# A minibinder against a copper amine oxidase-like domain protein

The starting design was a 69-residue minibinder, modelled with its β-sheet lying against an extended segment and a neighbouring helix of the target, a copper amine oxidase-like N-terminal domain-containing protein from Paenibacillus.

Target sequence: MYDYHFPCFKFGSVVKAEVQKGQKISDNVLKSDVTIKVNNNVVEADEESSLLHYKGRTYLPLRAVAQAMGGWVSYDPRTKRIDIDHQPMKTMKSSKNARTRKGNFTLSLYSSKTVYKAGEPIDIWSTLQYEGDDRIEIIHPNRMILYSIRDEAGQATEDMTQVARKQTVFEPGDMVLDALNSFHLVTYNFLYNRDTAPEAVVNDPFSDNVRRAFLPAGKYRILAYTSSLEEEGAGEKLDELRVELEIEVQE

Starting design: MKAYKLDNGVIVYVSDDGFLFEVEQPPGADYEVHLIKAGDTLFVSVKPRGTNDIEIFRIDEDDNVTKLL

Predicted structure:
């Protein structure tokens, strides 16, 4: 991270009027004494990650905060683009997981809890990790990881993915993270509420009590599976990986 | 592929196996679109980027499109 250049006023694009890197910061920049907590843990500032105060705002060390939130920070010096990939597993404990491996890929499915309380957000994610020795390219549709939710009544909702021929490069050890999409949970919850609740409840699915990504009380089987993945050059489709776990939501 | 026109001008194309889709948006639109399959029924969620103004459509097994929200 220390090789990265921070924009003066925002992350991403900097002032574009000049060929020089960065814009000089005013002499009014002060070292801040603010304490930052992420998930109730203090983020330690160090000599190279000091918090700054400028014009009534606190500017935070990007890598330190992102990593504390379970994020993955990378910088491409050719495009001057910072990418932050959120991986909740790095700083969040999971109490339940399942995984499977086929060939050089491992699909892992995680849930933050085995048992959730009704109305509590459901926090579920997956990783697809490449464990081969050589760089490869994978051709895939818009999404690489898809989910299905099945309840005790046998009702199931399944993700769909947009058609595409995207190419993703994997170096040894690279991974892709995909969280169970909040729209999937909202859609399932909308379907459930329509079958069990008055029409007026269906008409306000985005109230504060419903907007969050949660499920009604019950037991659920969560399936994660890979989409149609094809290795570039080999012309061969990869075998589908599937992994499943069970969670419970209690009243 | 089957095509379904929504009343907001979005056209959704769904593959015969029901796992892939394409989206055609009206000019100037910037929607987040998700499709969820539930048995023989499809649900389409359409949300303008940066808003909470979601629209939800149901496409039943007889290809009828109904706006639910």
């Amino acid at each position: 991270m220390y090789d990265y250049h921070f924009p003066c006023f925002k992350f991403g694009s900097v002032v574009k009027a000049e060929v020089q890197k960065g814009q000089k910061i005013s002499d009014n920049v002060l070292k801040s004494d603010v304490t930052i907590k992420v998930n109730n843990n203090v983020v330690e500032a160090d000599e190279e990650s000091s918090l700054l105060h400028y014009k009534g705002r606190t500017y935070l060390p990007l890598r330190a905060v992102a990593q504390a939130m379970g994020g993955w920070v990378s910088y491409d010096p050719r495009t001057k683009r910072i990418d932050i990939d959120h991986q909740p597993m790095k700083t969040m404990k999971s109490s339940k997981n399942a995984r499977t491996r086929k060939g050089n890929f491992t699909l892992s499915l995680y849930s933050s809890k085995t048992v959730y309380k009704a109305g509590e957000p459901i926090d579920i994610w997956s990783t697809l990790q490449y464990e081969g020795d050589d760089r490869i390219e994978i051709i895939h549709p818009n999404r690489m990881i898809l989910y299905s939710i099945r309840d005790e009544a046998g009702q199931a909702t399944e993700d769909m993915t947009q058609v595409a021929r995207k190419q993703t490069v994997f170096e040894p050890g690279d991974m892709v993270l995909d969280a169970l999409n909040s729209f999937h949970l909202v859609t399932y919850n909308f379907l459930y509420n329509r079958d069990t609740a008055p029409e007026a409840v269906v008409n306000d699915p985005f109230s504060d009590n419903v907007r969050r990504a949660f499920l009604p009380a019950g037991k659920y089987r969560i399936l994660a599976y890979t989409s149609s993945l094809e290795e570039e050059g080999a012309g061969e489709k990869l075998d589908e990986l599937r992994v499943e776990l069970e969670i419970e939501v209690q009243e | 592929m089957k095509a379904y026109k929504l009343d907001n001008g979005v056209i959704v194309y769904v593959s015969d196996d029901g796992f892939l889709f394409e989206v055609e948006q009206p000019p100037g639109a910037d929607y987040e679109v998700h499709l969820i399959k539930a048995g023989d029924t499809l649900f389409v969620s359409v949300k303008p980027r940066g808003t909470n103004d979601i629209e939800i459509f149901r496409i039943d097994e007889d290809d009828n499109v109904t706006k639910l929200l």

Binder residues F19, F21, L35 and K37 formed backbone hydrogen bonds along the target's E158–V163 segment. Binder H34, I36, A38, F43 and L68 rested on the target helix running from F183 to R194. Nothing was measured in the laboratory: every structure and every effect was a computer prediction.

## The rim of the interface

Round 1 tested L69N, for which predicted binding to the target was steady. The binder's terminal leucine had rested against target N203, whereas asparagine found no lasting partner. The pose shifted, and binder F19 met target Y225, possibly offsetting the loss. The starting design remained the current lead.

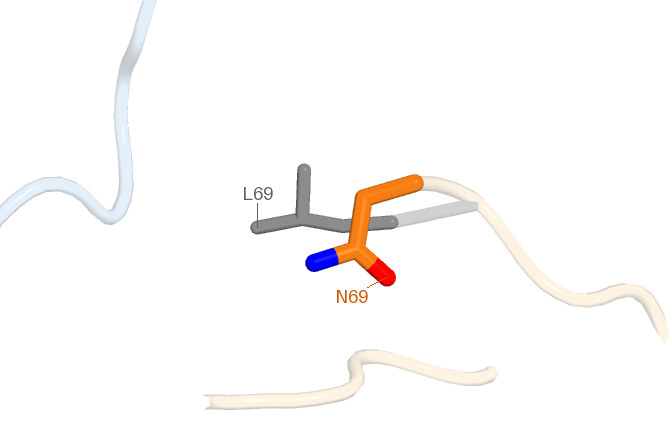
L69N, with the old binder laid onto the new pose and no target residue near enough to draw; close-ups show the old side chain in gray, the new in orange and target residues in blue. Each close-up shows one of several predicted models, with close polar atoms joined by dashes; the text counts only contacts that most of the models share.

In round 2, the F19G/H34Y mutant was expected to bind much as the current lead did, and was set aside. Glycine kept the loop's hydrogen bond to target T161, a backbone interaction that needs no side chain. On strand 4, tyrosine lay against target F183 as histidine had.

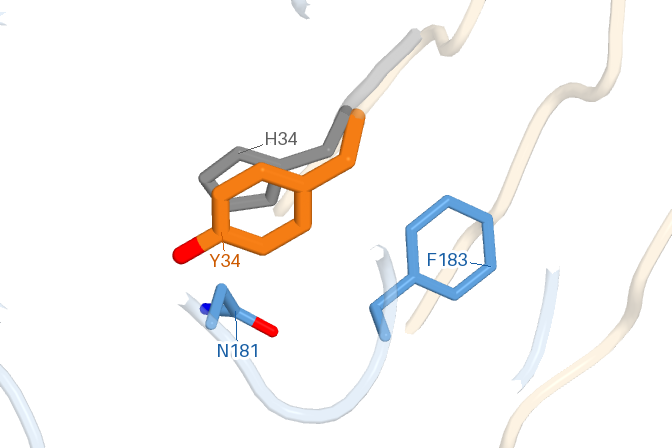
H34Y beside target N181 and F183.

Round 3 examined L20T with K47R, and the prediction was parity with the current lead. Threonine preserved the loop's contact with target V163. On strand 5, arginine reached target W72 where lysine had lacked a stable partner, while binder F43 lost target T187. Neither substitution was kept.

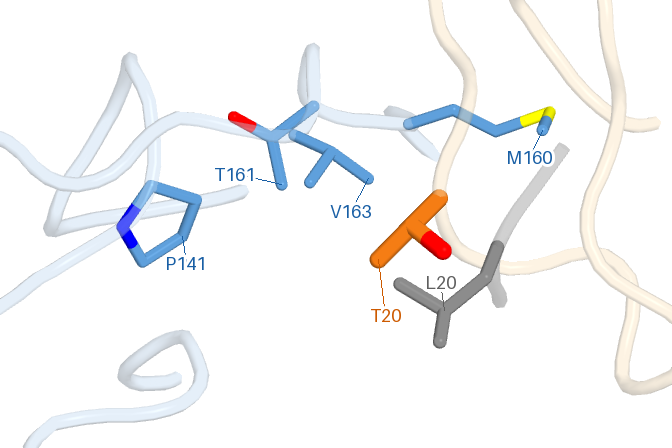
L20T with target P141, M160, T161 and V163.

For I54E, in round 4, predicted binding was far higher. Isoleucine in this binder loop had packed against target F206, whereas glutamate only grazed W72 and F183. Elsewhere, binder L20 gained contact with target T161, and binder H34 with target R143. The charged residue may have favored a better seating of the binder, although its own faint contacts did not explain so large a gain. This variant became the current lead.

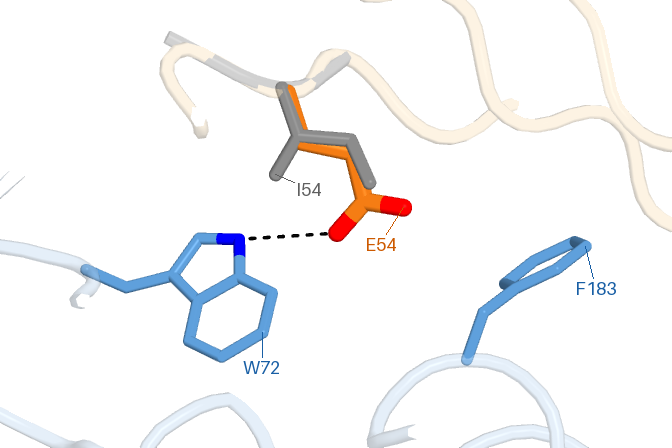
I54E near target W72 and F183, with the old binder laid onto the new pose.

The D53I mutant of round 5 was predicted to bind about as avidly as the current lead, and was not retained. This loop aspartate had only brushed target Q67, and isoleucine made no persistent contact, so little appeared to depend on either.

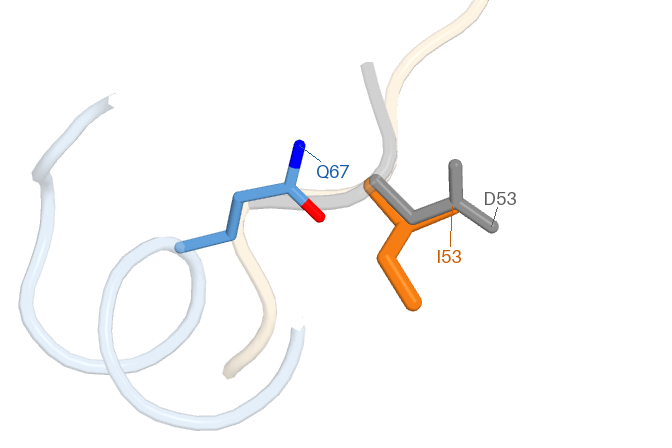
D53I near target Q67.

## The sheet and its flanking loop

Round 6 examined F21W with L68M, and computed binding matched that of the current lead. On strand 3, tryptophan kept phenylalanine's backbone bonds and its packing against target M160, T161 and Q162, adding a hydrogen bond to the M160 backbone. Binder L42 also gained contact with M160. On strand 7, L68 had by now settled against target F206, but methionine only skimmed P205 and F206. Gains and losses may have cancelled, and the pair was dropped.

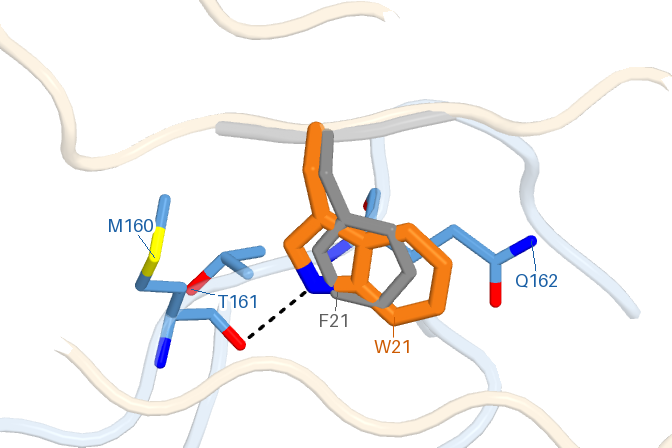
F21W against target M160, T161 and Q162.

For T41D, in round 7, modelled binding was higher. Threonine on strand 5 had packed against target F190; aspartate instead formed a salt bridge with target R194. Pairing opposite charges probably accounted for the gain, even though binder R58 also came near that positively charged residue. T41D joined I54E in the current lead.

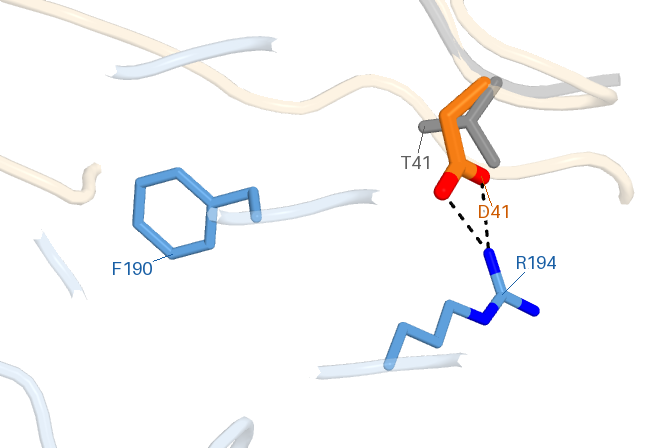
T41D beside target F190 and R194.

In round 8, the E54R mutant was expected to bind less avidly than the current lead. Glutamate had lightly touched target S182, F183 and R212, and arginine kept only the touches to S182 and F183. A negative side chain plausibly suited the neighbourhood of R212 better than a positive one or the original hydrophobic one. E54 stayed.

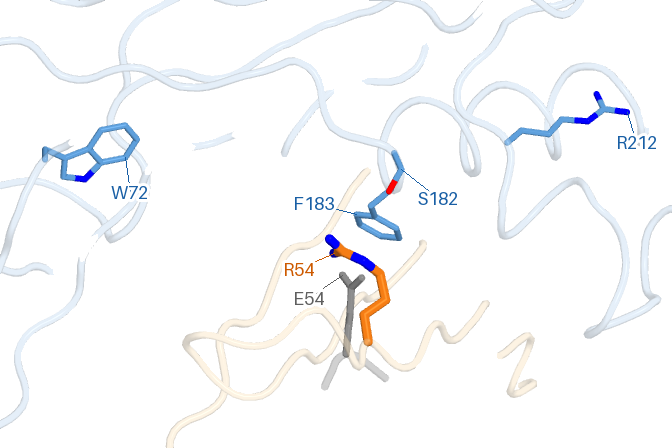
E54R with target W72, S182, F183 and R212.

Round 9 examined L42V with F43L, both on strand 5, and the prediction was a gain over the current lead. Valine packed against target M160, which leucine had scarcely reached. At position 43, leucine kept phenylalanine's contacts with target F183, T187 and F190. Binder F19 and K37 gained packing against target E158, while binder I36 lost target T157. The smaller hydrophobic side chains may have let the sheet fit more closely, but neither could be credited alone. Both were carried forward.

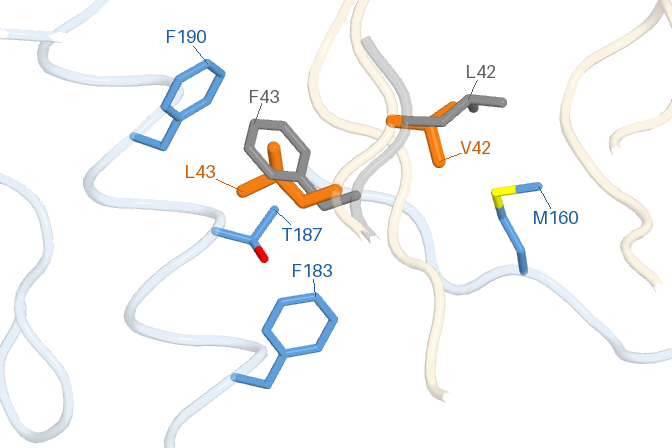
L42V and F43L with target M160, F183, T187 and F190.

## The helix face and the extended segment

For H34D with S45F, in round 10, predicted binding was lower. Binder H34 had hydrogen-bonded to target R143 and D159 and packed against R143, F183 and H184; aspartate retained only F183. On strand 5, phenylalanine added target V186 to serine's contact with F183, but binder L43 and I56 both lost F183. Either the missing hydrogen bonds or crowding by the new ring could have been responsible, and neither substitution was kept.

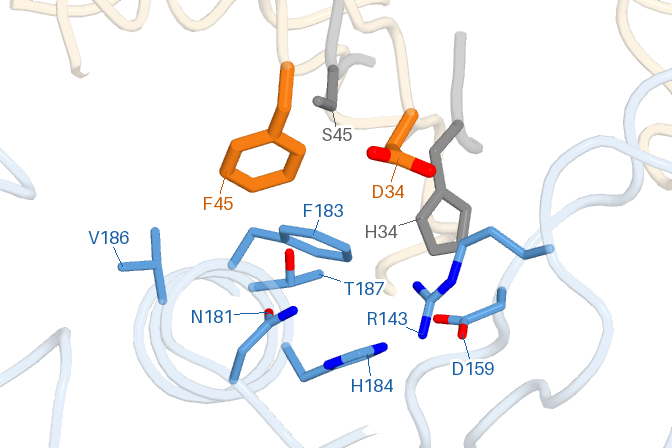
H34D and S45F among target R143, D159, N181, F183, H184, V186 and T187.

The D41E mutant of round 11 was expected to bind just as the current lead did. Both acids packed against target F190 and R194 and formed the salt bridge to R194, suggesting that charge mattered more than length. Binder R58 was no longer close to R194, without evident benefit. D41 was retained.

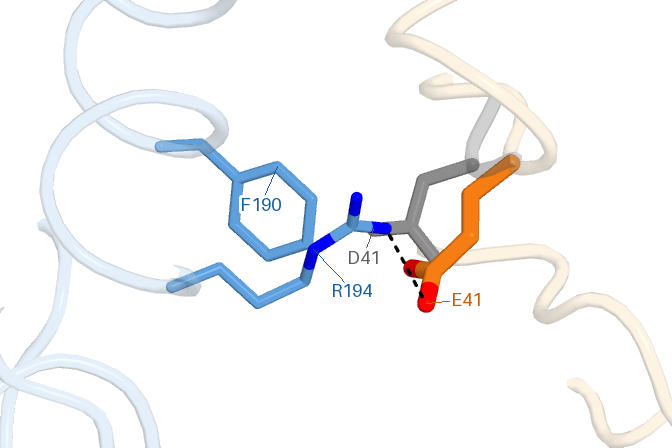
D41E beside target F190 and R194.

Round 12 examined E22F, and the computed result was parity with the current lead, which stayed in place. This strand 3 glutamate had hydrogen-bonded to target Q162 and the backbone of A164, and packed against A164. Phenylalanine merely grazed V163. Those bonds may have been worth little, as is common where water competes for polar groups.

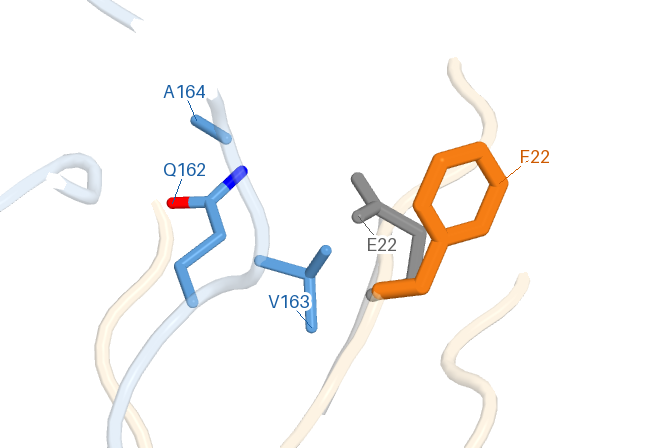
E22F with target Q162, V163 and A164.

For I36W, in round 13, predicted binding was far lower. Isoleucine on strand 4 had fitted against target F183, H184 and T187. Tryptophan lost H184, and instead packed against and hydrogen-bonded to target D159. Nearby, binder H34 lost its own bond to D159 and its packing against R143 and F183. The bulky indole apparently displaced the histidine, and a new backbone bond from binder G39 to target A156 did not compensate. I36 was kept.

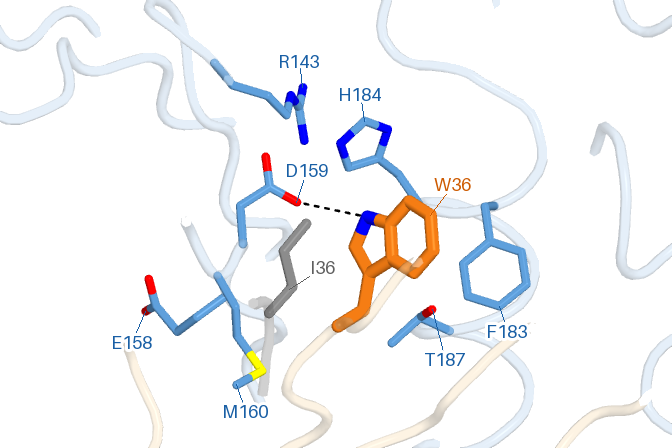
I36W among target R143, E158, D159, M160, F183, H184 and T187.

In round 14, the K37W mutant was predicted to bind as avidly as the current lead. Tryptophan preserved lysine's backbone bond to target E158 and its packing against E158 and M160. Binder V14 gained target M160, while binder F19 lost E158. Adjacent side chains on a strand point in opposite directions, which may explain why position 37 accepted a ring that position 36 did not. The substitution was not adopted.

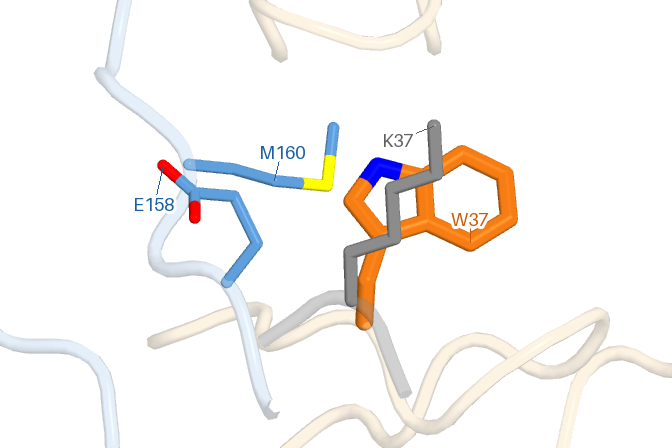
K37W against target E158 and M160.

## The margins of the sheet

Round 15 examined E22Y, and modelled binding was level with that of the current lead. Tyrosine gave up glutamate's hydrogen bonds to target Q162 and A164 and found no lasting replacement. As with phenylalanine, those contacts appeared dispensable. E22 remained.

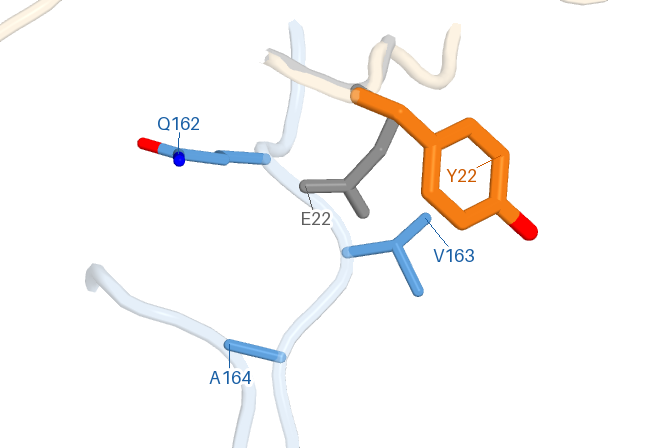
E22Y near target Q162, V163 and A164.

For K47R alone, in round 16, predicted binding was steady. Neither side chain held a stable target contact from strand 5, so the contact with target W72 seen in round 3 did not recur. Binder F19 lost its packing against target E158 at no apparent cost. K47 was retained.

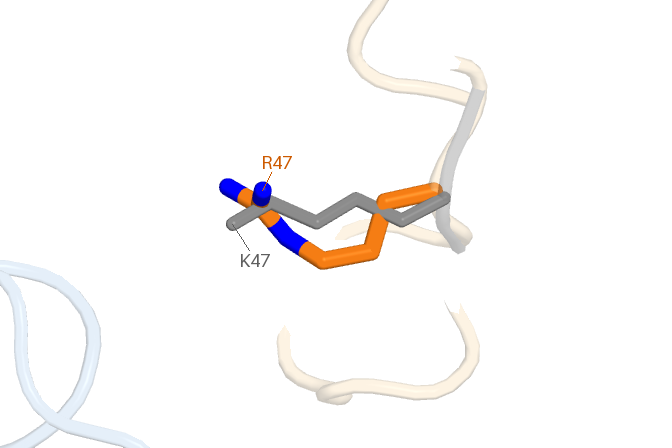
K47R, with the old binder laid onto the new pose and no target residue near enough to draw.

## The interface as a whole

The best design was the lead from round 9, carrying T41D, L42V, F43L and I54E. It ranked far above the start in predicted binding, and its interface was modelled with confidence.

Final design: MKAYKLDNGVIVYVSDDGFLFEVEQPPGADYEVHLIKAGDDVLVSVKPRGTNDEEIFRIDEDDNVTKLL

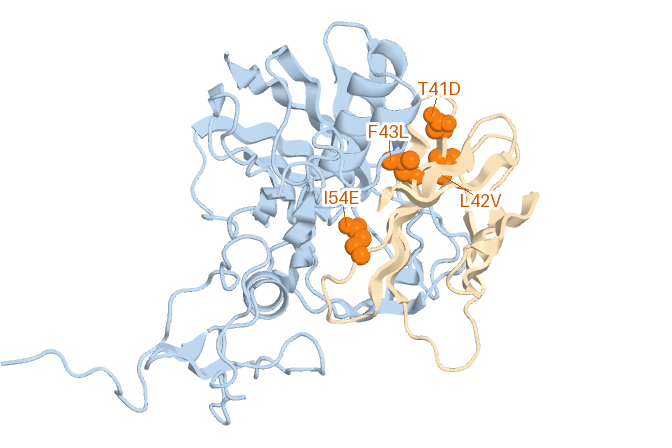
The whole final complex, with the target in pale blue, the binder in pale orange and the side chains that differ from the start as orange spheres.

The predictions favored a binder whose backbone, at positions 19, 21, 35 and 37, paired with the target's E158–V163 segment, with an aromatic residue at 21 lying along it. They favored moderately sized hydrophobic side chains in the sheet: I36 and L43 against the target helix, and V42 against target M160, the latter two tested only together. Binder H34 linked target R143, D159 and F183, although tyrosine was tolerated there in an early paired variant. Acidic residues suited binder position 41, where either aspartate or glutamate met target R194, and position 54, where glutamate formed a salt bridge with target R212 in the final model.

The substitutions tried at binder positions 22, 37, 47, 53 and 69 made little predicted difference. The choices to avoid were tryptophan at 36, isoleucine or arginine at 54, and aspartate at 34 combined with phenylalanine at 45.